# Reading a three-helix minibinder against an ABM domain, side chain by side chain

## The surface under the binder

The target is an ABM domain-containing protein from the fungus Fonsecaea, and the sequence shown may be one domain of it. The binder covers a patch where one helix, the edge of a sheet and some loop segments meet. The helix offers acidic and basic side chains and a large exposed tryptophan. The strands add an arginine, an aspartate, a phenylalanine and a cysteine, and the loops add more greasy and aromatic surface. A good partner therefore has to handle both charge and grease.

Structures and outcomes alike are computed: predicted interfaces, not measured affinities, decide every verdict below.

Target sequence: MSSSSRVPDRFMIHVNLYFAPEHVPVALEACKTLFEEIWKDPRVDFCQIVQDANEPGTIRIQEAWNASRQYLEEVQIHKSYYGPYLKATEHLWIKPRESHVSLVQNHFWM

Starting binder, 76 residues: SKEEAEKLFKKIKKRFIKDLNEAIANGQVSLSDLGNVFMPYYEEVMRAFSADVELALEYARELKRTALKIHDEAQQ

Predicted complex (target, then binder):
């Protein structure tokens, strides 16, 4: 009863990808293809890719999901459409990618 | 009121559709291109209806569904 009006489970994924700057165009194209699959999912509110303002080889990704952490861990990470993205980008990483999951706090917006 | 919220959202949605159609007319036809048009409108809706997060999310999802539909139609 006390949680009956709470917003459904939501999380954000933040990914940092590290490339030599000359490989960023190839990386962005691969990310575009992946995002077209991800954004079709009705559980996804948005996905966004940016290039770091000071580190031209660094790409940062944000995804907002209306889903539980359990869904991410048990279902989403097994989706086959990650395969082409990893094949196109993984060999170009100059250091390991970083992936962070945050639980969304929907108590206010600023 | 609910009537005022619907009126405001319809204005936002109308402008969003115009921007989507302009993007398509300019050759920005991929789903990723339309996602870039969508992002500022997601933010506008979440801010405009911040007092009712559930309503804001419903409106933002309507904008996303609209973009997906327009993209599908452009592929015909």
């Amino acid at each position: 009863m006390s949680s009956s009006s709470r917003v459904p489970d939501r999380f954000m994924i933040h990914v940092n990808l590290y490339f030599a700057p000359e490989h960023v165009p190839v990386a962005l194209e691969a990310c575009k293809t992946l995002f077209e699959e991800i954004w079709k999912d009705p559980r996804v509110d948005f996905c966004q890719i940016v290039q770091d303002a000071n580190e031209p080889g660094t790409i940062r990704i944000q995804e907002a999901w209306n889903a539980s952490r359990q869904y991410l861990e048990e279902v989403q990470i097994h989706k086959s459409y990650y395969g082409p993205y990893l094949k196109a980008t993984e060999h170009l990483w100059i250091k390991p990618r970083e992936s962070h999951v945050s639980l969304v706090q929907n108590h206010f917006w600023m | 009121s609910k009537e005022e919220a619907e009126k405001l959202f319809k204005k936002i949605k109308k402008r969003f559709i115009k921007d989507l159609n302009e993007a398509i007319a300019n050759g920005q036809v991929s789903l990723s291109d339309l996602g870039n048009v969508f992002m500022p409108y997601y933010e506008e809706v979440m801010r405009a209806f911040s007092a009712d997060v559930e309503l804001a999310l419903e409106y933002a999802r309507e904008l996303k569904r609209t973009a997906l539909k327009i993209h599908d139609e452009a592929q015909q």

In the starting model, two binder helices do the work. On helix 2, Leu31, Ser32 and Phe38 face the target's helix around Glu36 and Trp39, while Met39 and Tyr42 reach the strand residues Asp45 and Phe46. On helix 3, Val53 sits near the target's Val7, Leu57 and Arg61 lie near Arg10, and Lys64 and Leu68 return to Trp39. This starting design is the first baseline, and each trial is compared with the baseline of the moment.

## Around Trp39: helix 3 and the middle of helix 2

Trial 1 is K64R. The binder's Lys64, on helix 3, lies against the target's Trp39, and its side chain hydrogen-bonds to the backbone of Trp39, Asp41 and Val44. The mutation is expected to hurt, and by a large margin, so the baseline stays. The model gives no reliable placement for the complex, so there are no new contacts to read. Arginine keeps the positive charge, which suggests that charge alone is not enough here.

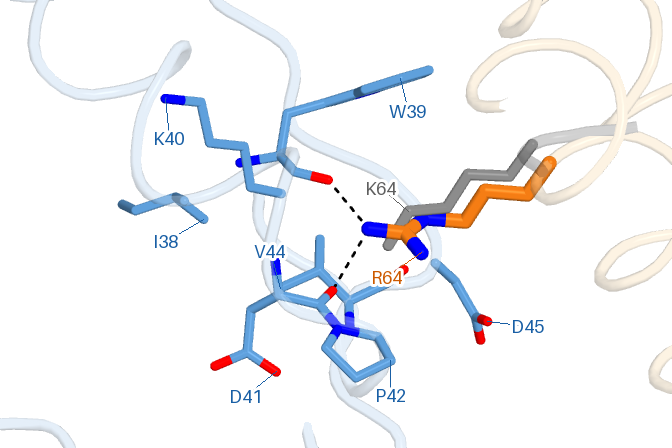
Close-up of K64R, with the old side chain in gray, the new one in orange and target residues, including Trp39, Asp41 and Val44, in blue. These views use one predicted model apiece and draw its polar contacts as dashes; the text counts only contacts that most of the models share.

Trial 2 is G35H, in the middle of helix 2. Gly35 has no side chain and makes only marginal contact with the target's Trp39. The mutated design is predicted to bind more tightly and becomes the new baseline. His35 now rests against Trp39, Phe46 and Cys47, and its side chain hydrogen-bonds to the backbone of Cys47. Binder Ser32 loses its packing on Glu36 along the way. The likely reason for the gain is that an aromatic, polar side chain fills space that glycine leaves empty.

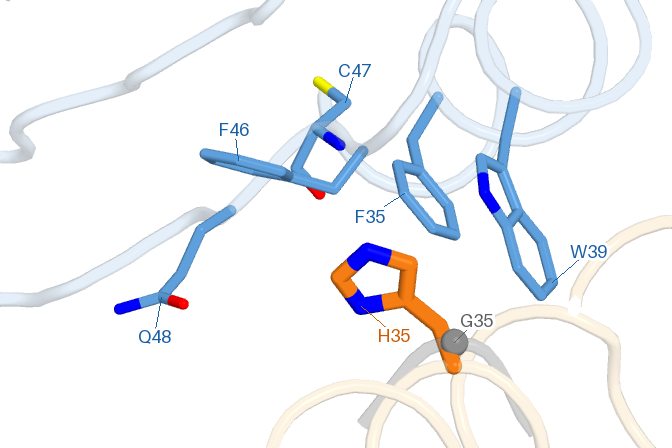
Close-up of G35H, with the target's Trp39, Phe46 and Cys47 among the residues drawn.

## Helix 3 along the strands and the N-terminal segment

Trial 3 is L57Y. Leu57, on helix 3, packs against the target's Arg10. The predicted effect is close to neutral, and the baseline is kept. Tyr57 touches Arg10, Asp45 and His107 and hydrogen-bonds to His107, but binder Arg61 loses its salt bridge with Asp45 and its hydrogen bond to Asn66. One plausible reading is that the new polar contact and the lost ones roughly offset each other.

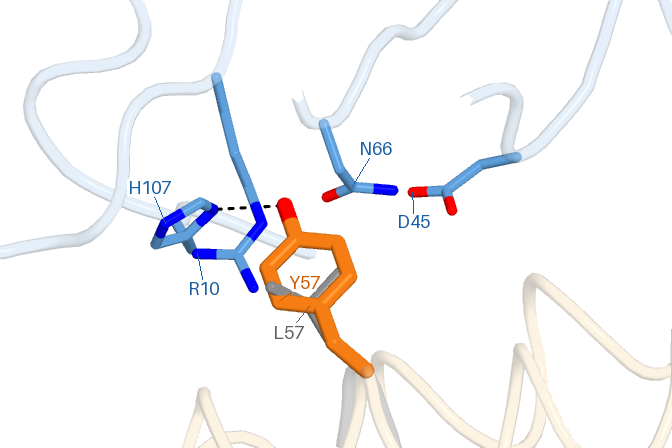
Close-up of L57Y, with the target's Arg10, Asp45, Asn66 and His107.

Trial 4 is L68F, further along helix 3, where Leu68 packs on the target's Trp39. This variant outperforms the baseline in silico and replaces it. Phe68 covers both Trp39 and Lys40, and binder Val53 now packs on Val7. Arg61 gives up its salt bridge with Asp45 and its hydrogen bond to Asn66, yet the prediction still improves. A larger, aromatic side chain probably suits the flat face of a tryptophan better than leucine does.

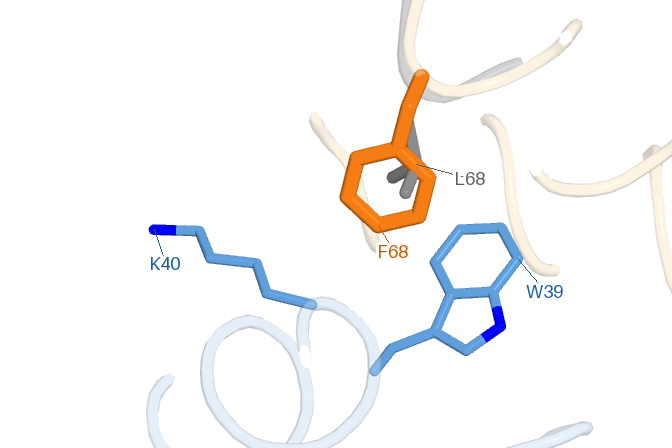
Close-up of L68F, with the target's Trp39 and Lys40.

Trial 5 is E54V, near the start of helix 3, where Glu54 leans on the target's Ser5. The mutation is predicted to be harmless, with no real change, so the baseline stands. Val54 touches Ser5, Arg6 and Val7, a wider footprint than before. Swapping a charge for a greasy side chain may gain contact with Val7 while giving up a possible attraction to Arg6.

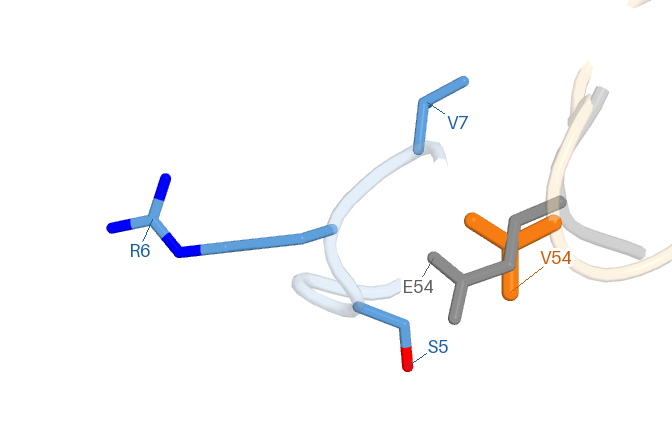
Close-up of E54V, with the target's Ser5, Arg6 and Val7.

## The loop before helix 2, and the face behind it

Trial 6 is S30R. Ser30 sits in the loop leading into helix 2 and only grazes the target's Glu36. The predicted effect is positive, and the variant is carried forward as the baseline. Arg30 forms salt bridges with both Glu29 and Glu36, and binder His35 gains packing on Cys47. The simplest inference is charge: a positive side chain now meets two negative ones.

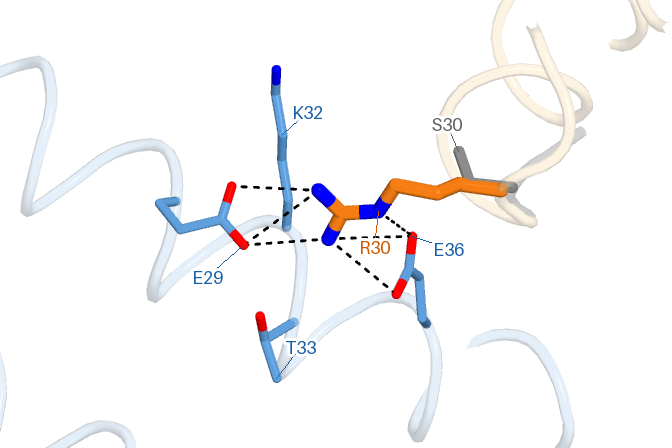
Close-up of S30R, with the target's Glu29, Lys32, Thr33 and Glu36.

Trial 7 is F38L, on helix 2, where Phe38 packs on the target's Trp39. The change is predicted to be harmful, and the baseline holds. Leu38 still touches Trp39. Arg61 recovers its contacts with Asp45 and Asn66, while Val53 loses Val7 and Glu54 loses Arg6. The smaller, non-aromatic side chain probably makes a poorer partner for tryptophan, and the recovered polar contacts do not make up for it.

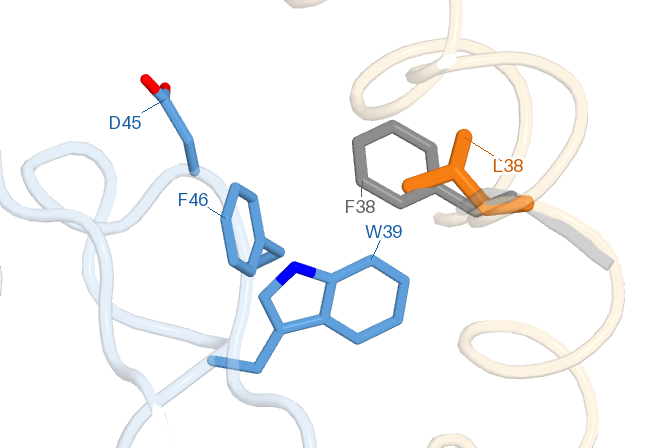
Close-up of F38L, with the target's Trp39, Asp45 and Phe46.

## Back along helix 3

Trial 8 is E54D. In the current baseline, Glu54 packs on the target's Arg6, and its side chain hydrogen-bonds to that residue's backbone. The outcome is about level with the baseline, which is kept. Asp54 makes only faint contact with Ser5, Arg6, Val7 and Pro8, as expected from a shorter side chain. Elsewhere, Val53 gains Met110 and Arg61 gains Asn66, while Tyr42 loses its hydrogen bond to Asp45 and Met46 loses Trp109.

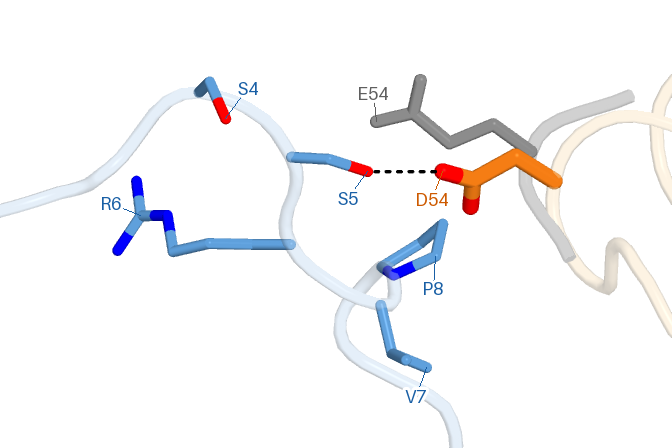
Close-up of E54D, with target residues Ser4 to Pro8.

Trial 9 brings back K64R, this time on a baseline that carries His35, Phe68 and Arg30. Lys64 again packs on the target's Trp39 and hydrogen-bonds to the backbone of Trp39, Asp41 and Val44. The variant is predicted to bind more weakly, though the drop is smaller than in the first attempt, and the baseline stays. This time the pose is readable: Arg64 packs on Trp39 and Pro42 and bonds to the backbone of Trp39 and Lys40. Contact with the Asp41 and Val44 backbone is gone, so the bulkier arginine seems unable to reproduce lysine's set of bonds.

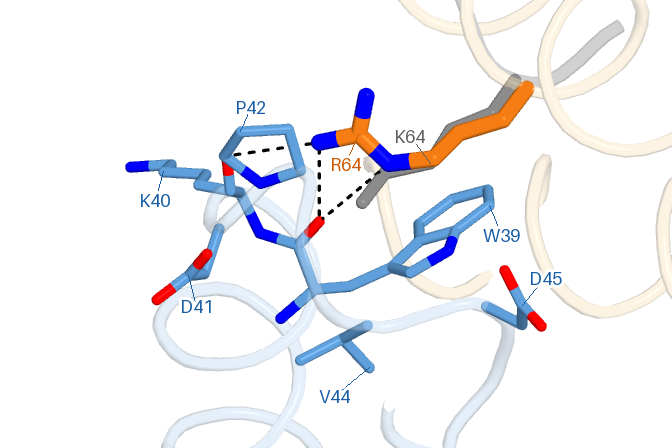
Close-up of K64R on the later baseline, with the target's Trp39, Lys40, Asp41, Pro42 and Val44 among the residues drawn.

## The loop again, and two greasy contacts

Trial 10 is R30P. Arg30 holds the salt bridges to the target's Glu29 and Glu36. The mutation is expected to hurt, and the baseline is unchanged. Pro30 merely brushes Glu36, and neighboring Ser32 loses its hydrogen bonds to, and packing on, that same glutamate. Proline has no charge to offer the two acids, which is probably a good part of the loss.

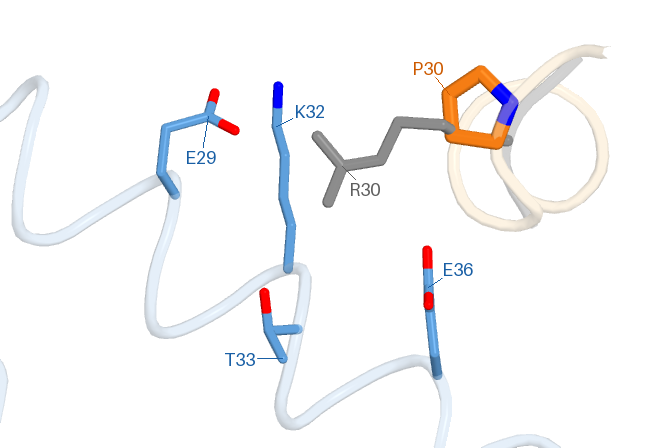
Close-up of R30P, with the target's Glu29, Lys32, Thr33 and Glu36.

Trial 11 is V53I, at the start of helix 3, where Val53 packs on the target's Val7 and His107. The predicted effect is negligible, and the baseline remains. Ile53 touches the same two residues. The side chains are both greasy and differ little in size, which fits the result.

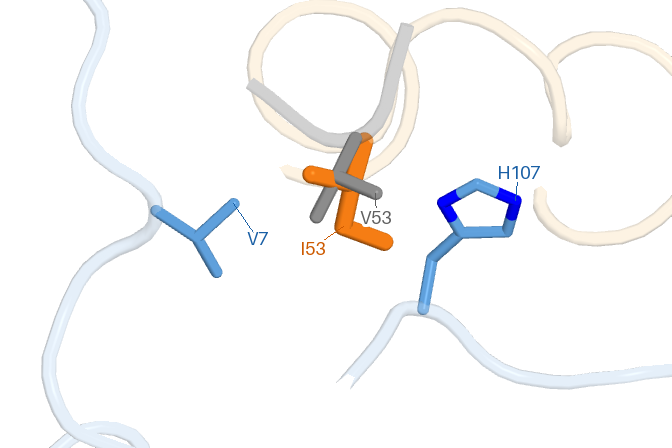
Close-up of V53I, with the target's Val7 and His107.

Trial 12 is F38Y, a second test of the helix 2 residue that packs on the target's Trp39. In silico it neither outperforms nor underperforms the baseline, which is retained. Tyr38 still packs on Trp39, and its side chain adds a hydrogen bond to the backbone of Asp45. Tyrosine keeps the aromatic ring that leucine lacked, which may be why this swap is tolerated.

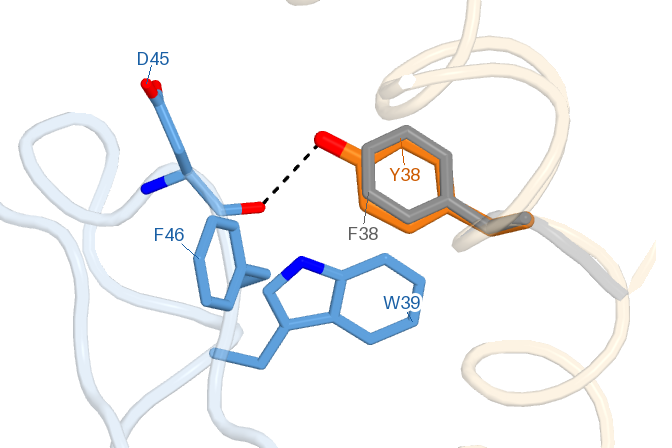
Close-up of F38Y, with the target's Trp39, Asp45 and Phe46.

## Large side chains on helix 2

Trial 13 is L34W. Leu34 makes only slight contact with the target's Trp39. The variant underperforms in silico, and the baseline stands. Trp34 touches Trp39 just as lightly. Arg61 regains its contacts with Asp45 and Asn66, and Tyr42 loses its hydrogen bond to Asp45. These contacts do not clearly explain the drop.

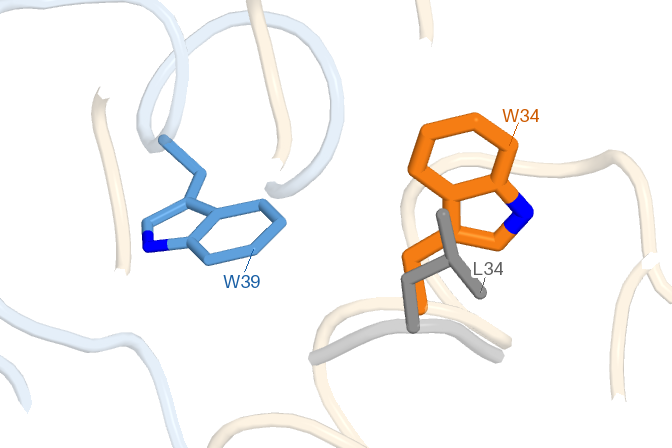
Close-up of L34W, with the target's Trp39.

Trial 14 is L31W, at the start of helix 2, where Leu31 packs on the target's Glu36, Trp39 and Lys40. The predicted effect is strongly negative, and the baseline is kept. Trp31 reaches the same three residues, but Ser32 next to it loses every contact with Glu36. Tryptophan's bulk may be disturbing its neighbor.

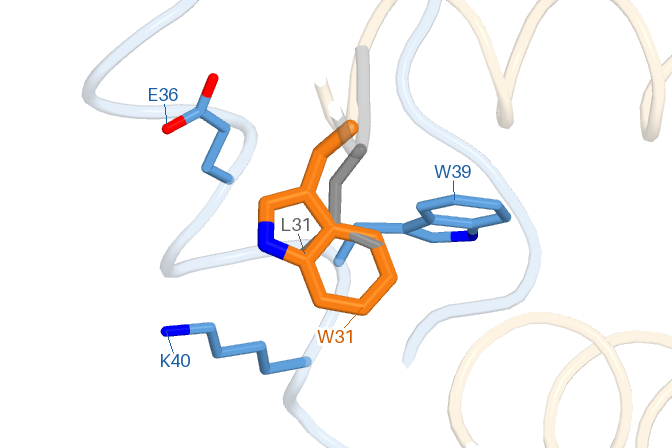
Close-up of L31W, with the target's Glu36, Trp39 and Lys40.

## The Trp109 edge and the Phe46 contact

Trial 15 is M46I, toward the end of helix 2, where Met46 packs on the target's Trp109. The mutation is predicted to be harmless, and the baseline does not move. Ile46 has no lasting contact with the target. Other binder residues also touch Trp109, so this one contact may be dispensable.

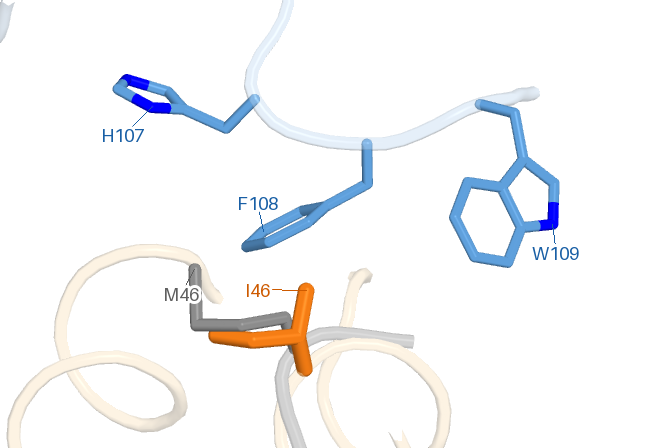
Close-up of M46I, with the target's His107, Phe108 and Trp109.

Trial 16 is E43N, also on helix 2 and also against the target's Trp109. The prediction again shows no meaningful change, and the baseline stays. Asn43 is shorter than glutamate and keeps no steady contact with the target, which suggests that Glu43 contributes little.

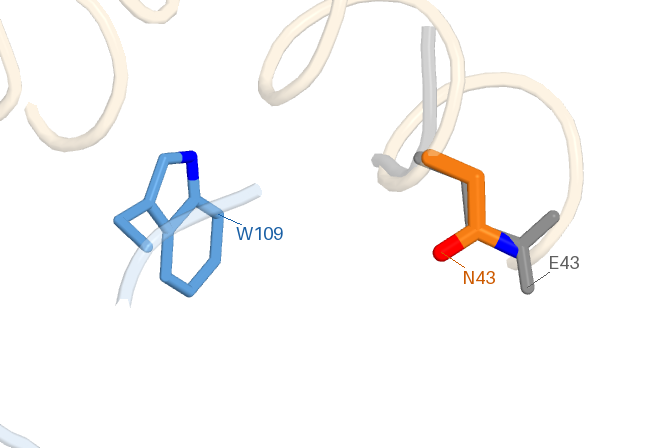
Close-up of E43N, with the target's Trp109.

Trial 17 is M39A, on helix 2, where Met39 packs on the target's Phe46. The variant is predicted to bind more weakly, so the baseline is kept. Ala39 still touches Phe46, and Arg61 recovers Asp45 and Asn66. However, Tyr42 loses its bond to Asp45, Val53 loses Val7 and Glu54 loses Arg6. Alanine is much smaller, so it probably covers less of the phenylalanine.

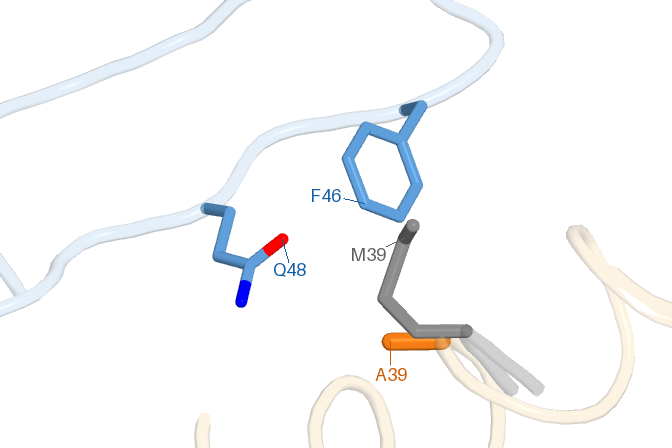
Close-up of M39A, with the target's Phe46 and Gln48.

## The overall best, and what this target wants

The best design is the one reached in trial 6, carrying G35H, L68F and S30R. It is predicted to bind far more tightly than the starting design, with a confidently modelled interface.

Final binder: SKEEAEKLFKKIKKRFIKDLNEAIANGQVRLSDLHNVFMPYYEEVMRAFSADVELALEYARELKRTAFKIHDEAQQ

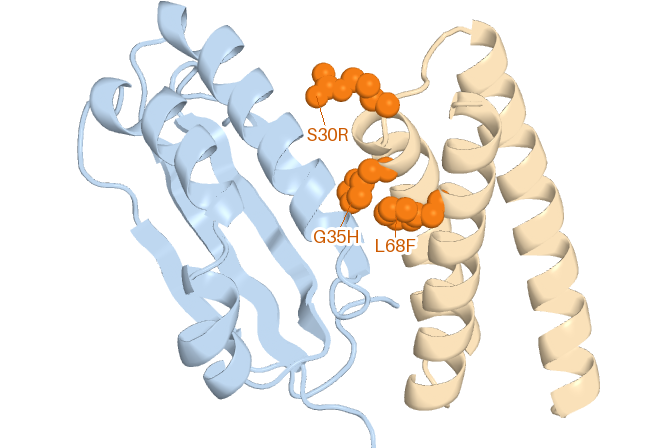
The whole final complex, with the target in pale blue, the binder in pale orange and the side chains that differ from the start as orange spheres.

The predictions favor a binder built around the target's Trp39. Position 68 does better with phenylalanine than with leucine, and position 38 wants an aromatic ring, since phenylalanine and tyrosine are level while leucine falls behind. Position 64 wants lysine: arginine loses on both baselines, despite having the same charge.

Beside that tryptophan, position 35 favors histidine over glycine, reaching Phe46 and Cys47. Position 39 favors methionine over alanine against Phe46. Position 30 favors arginine, facing Glu29 and Glu36, over either serine or proline.

Positions 43, 46, 53, 54 and 57 look tolerant of the changes tried, so they are reasonable places to adjust other properties. Arg61 teaches caution: its polar contacts with Asp45 and Asn66 disappear in one variant predicted to be better and return in several predicted to be worse, so counting them is a poor guide.

What to avoid, on these predictions, is tryptophan at position 31 or 34, the loss of positive charge at position 30, and trimming the side chains at 38 and 39. A substitution can keep its own contacts and still be predicted to weaken the interface, so check the neighbors too.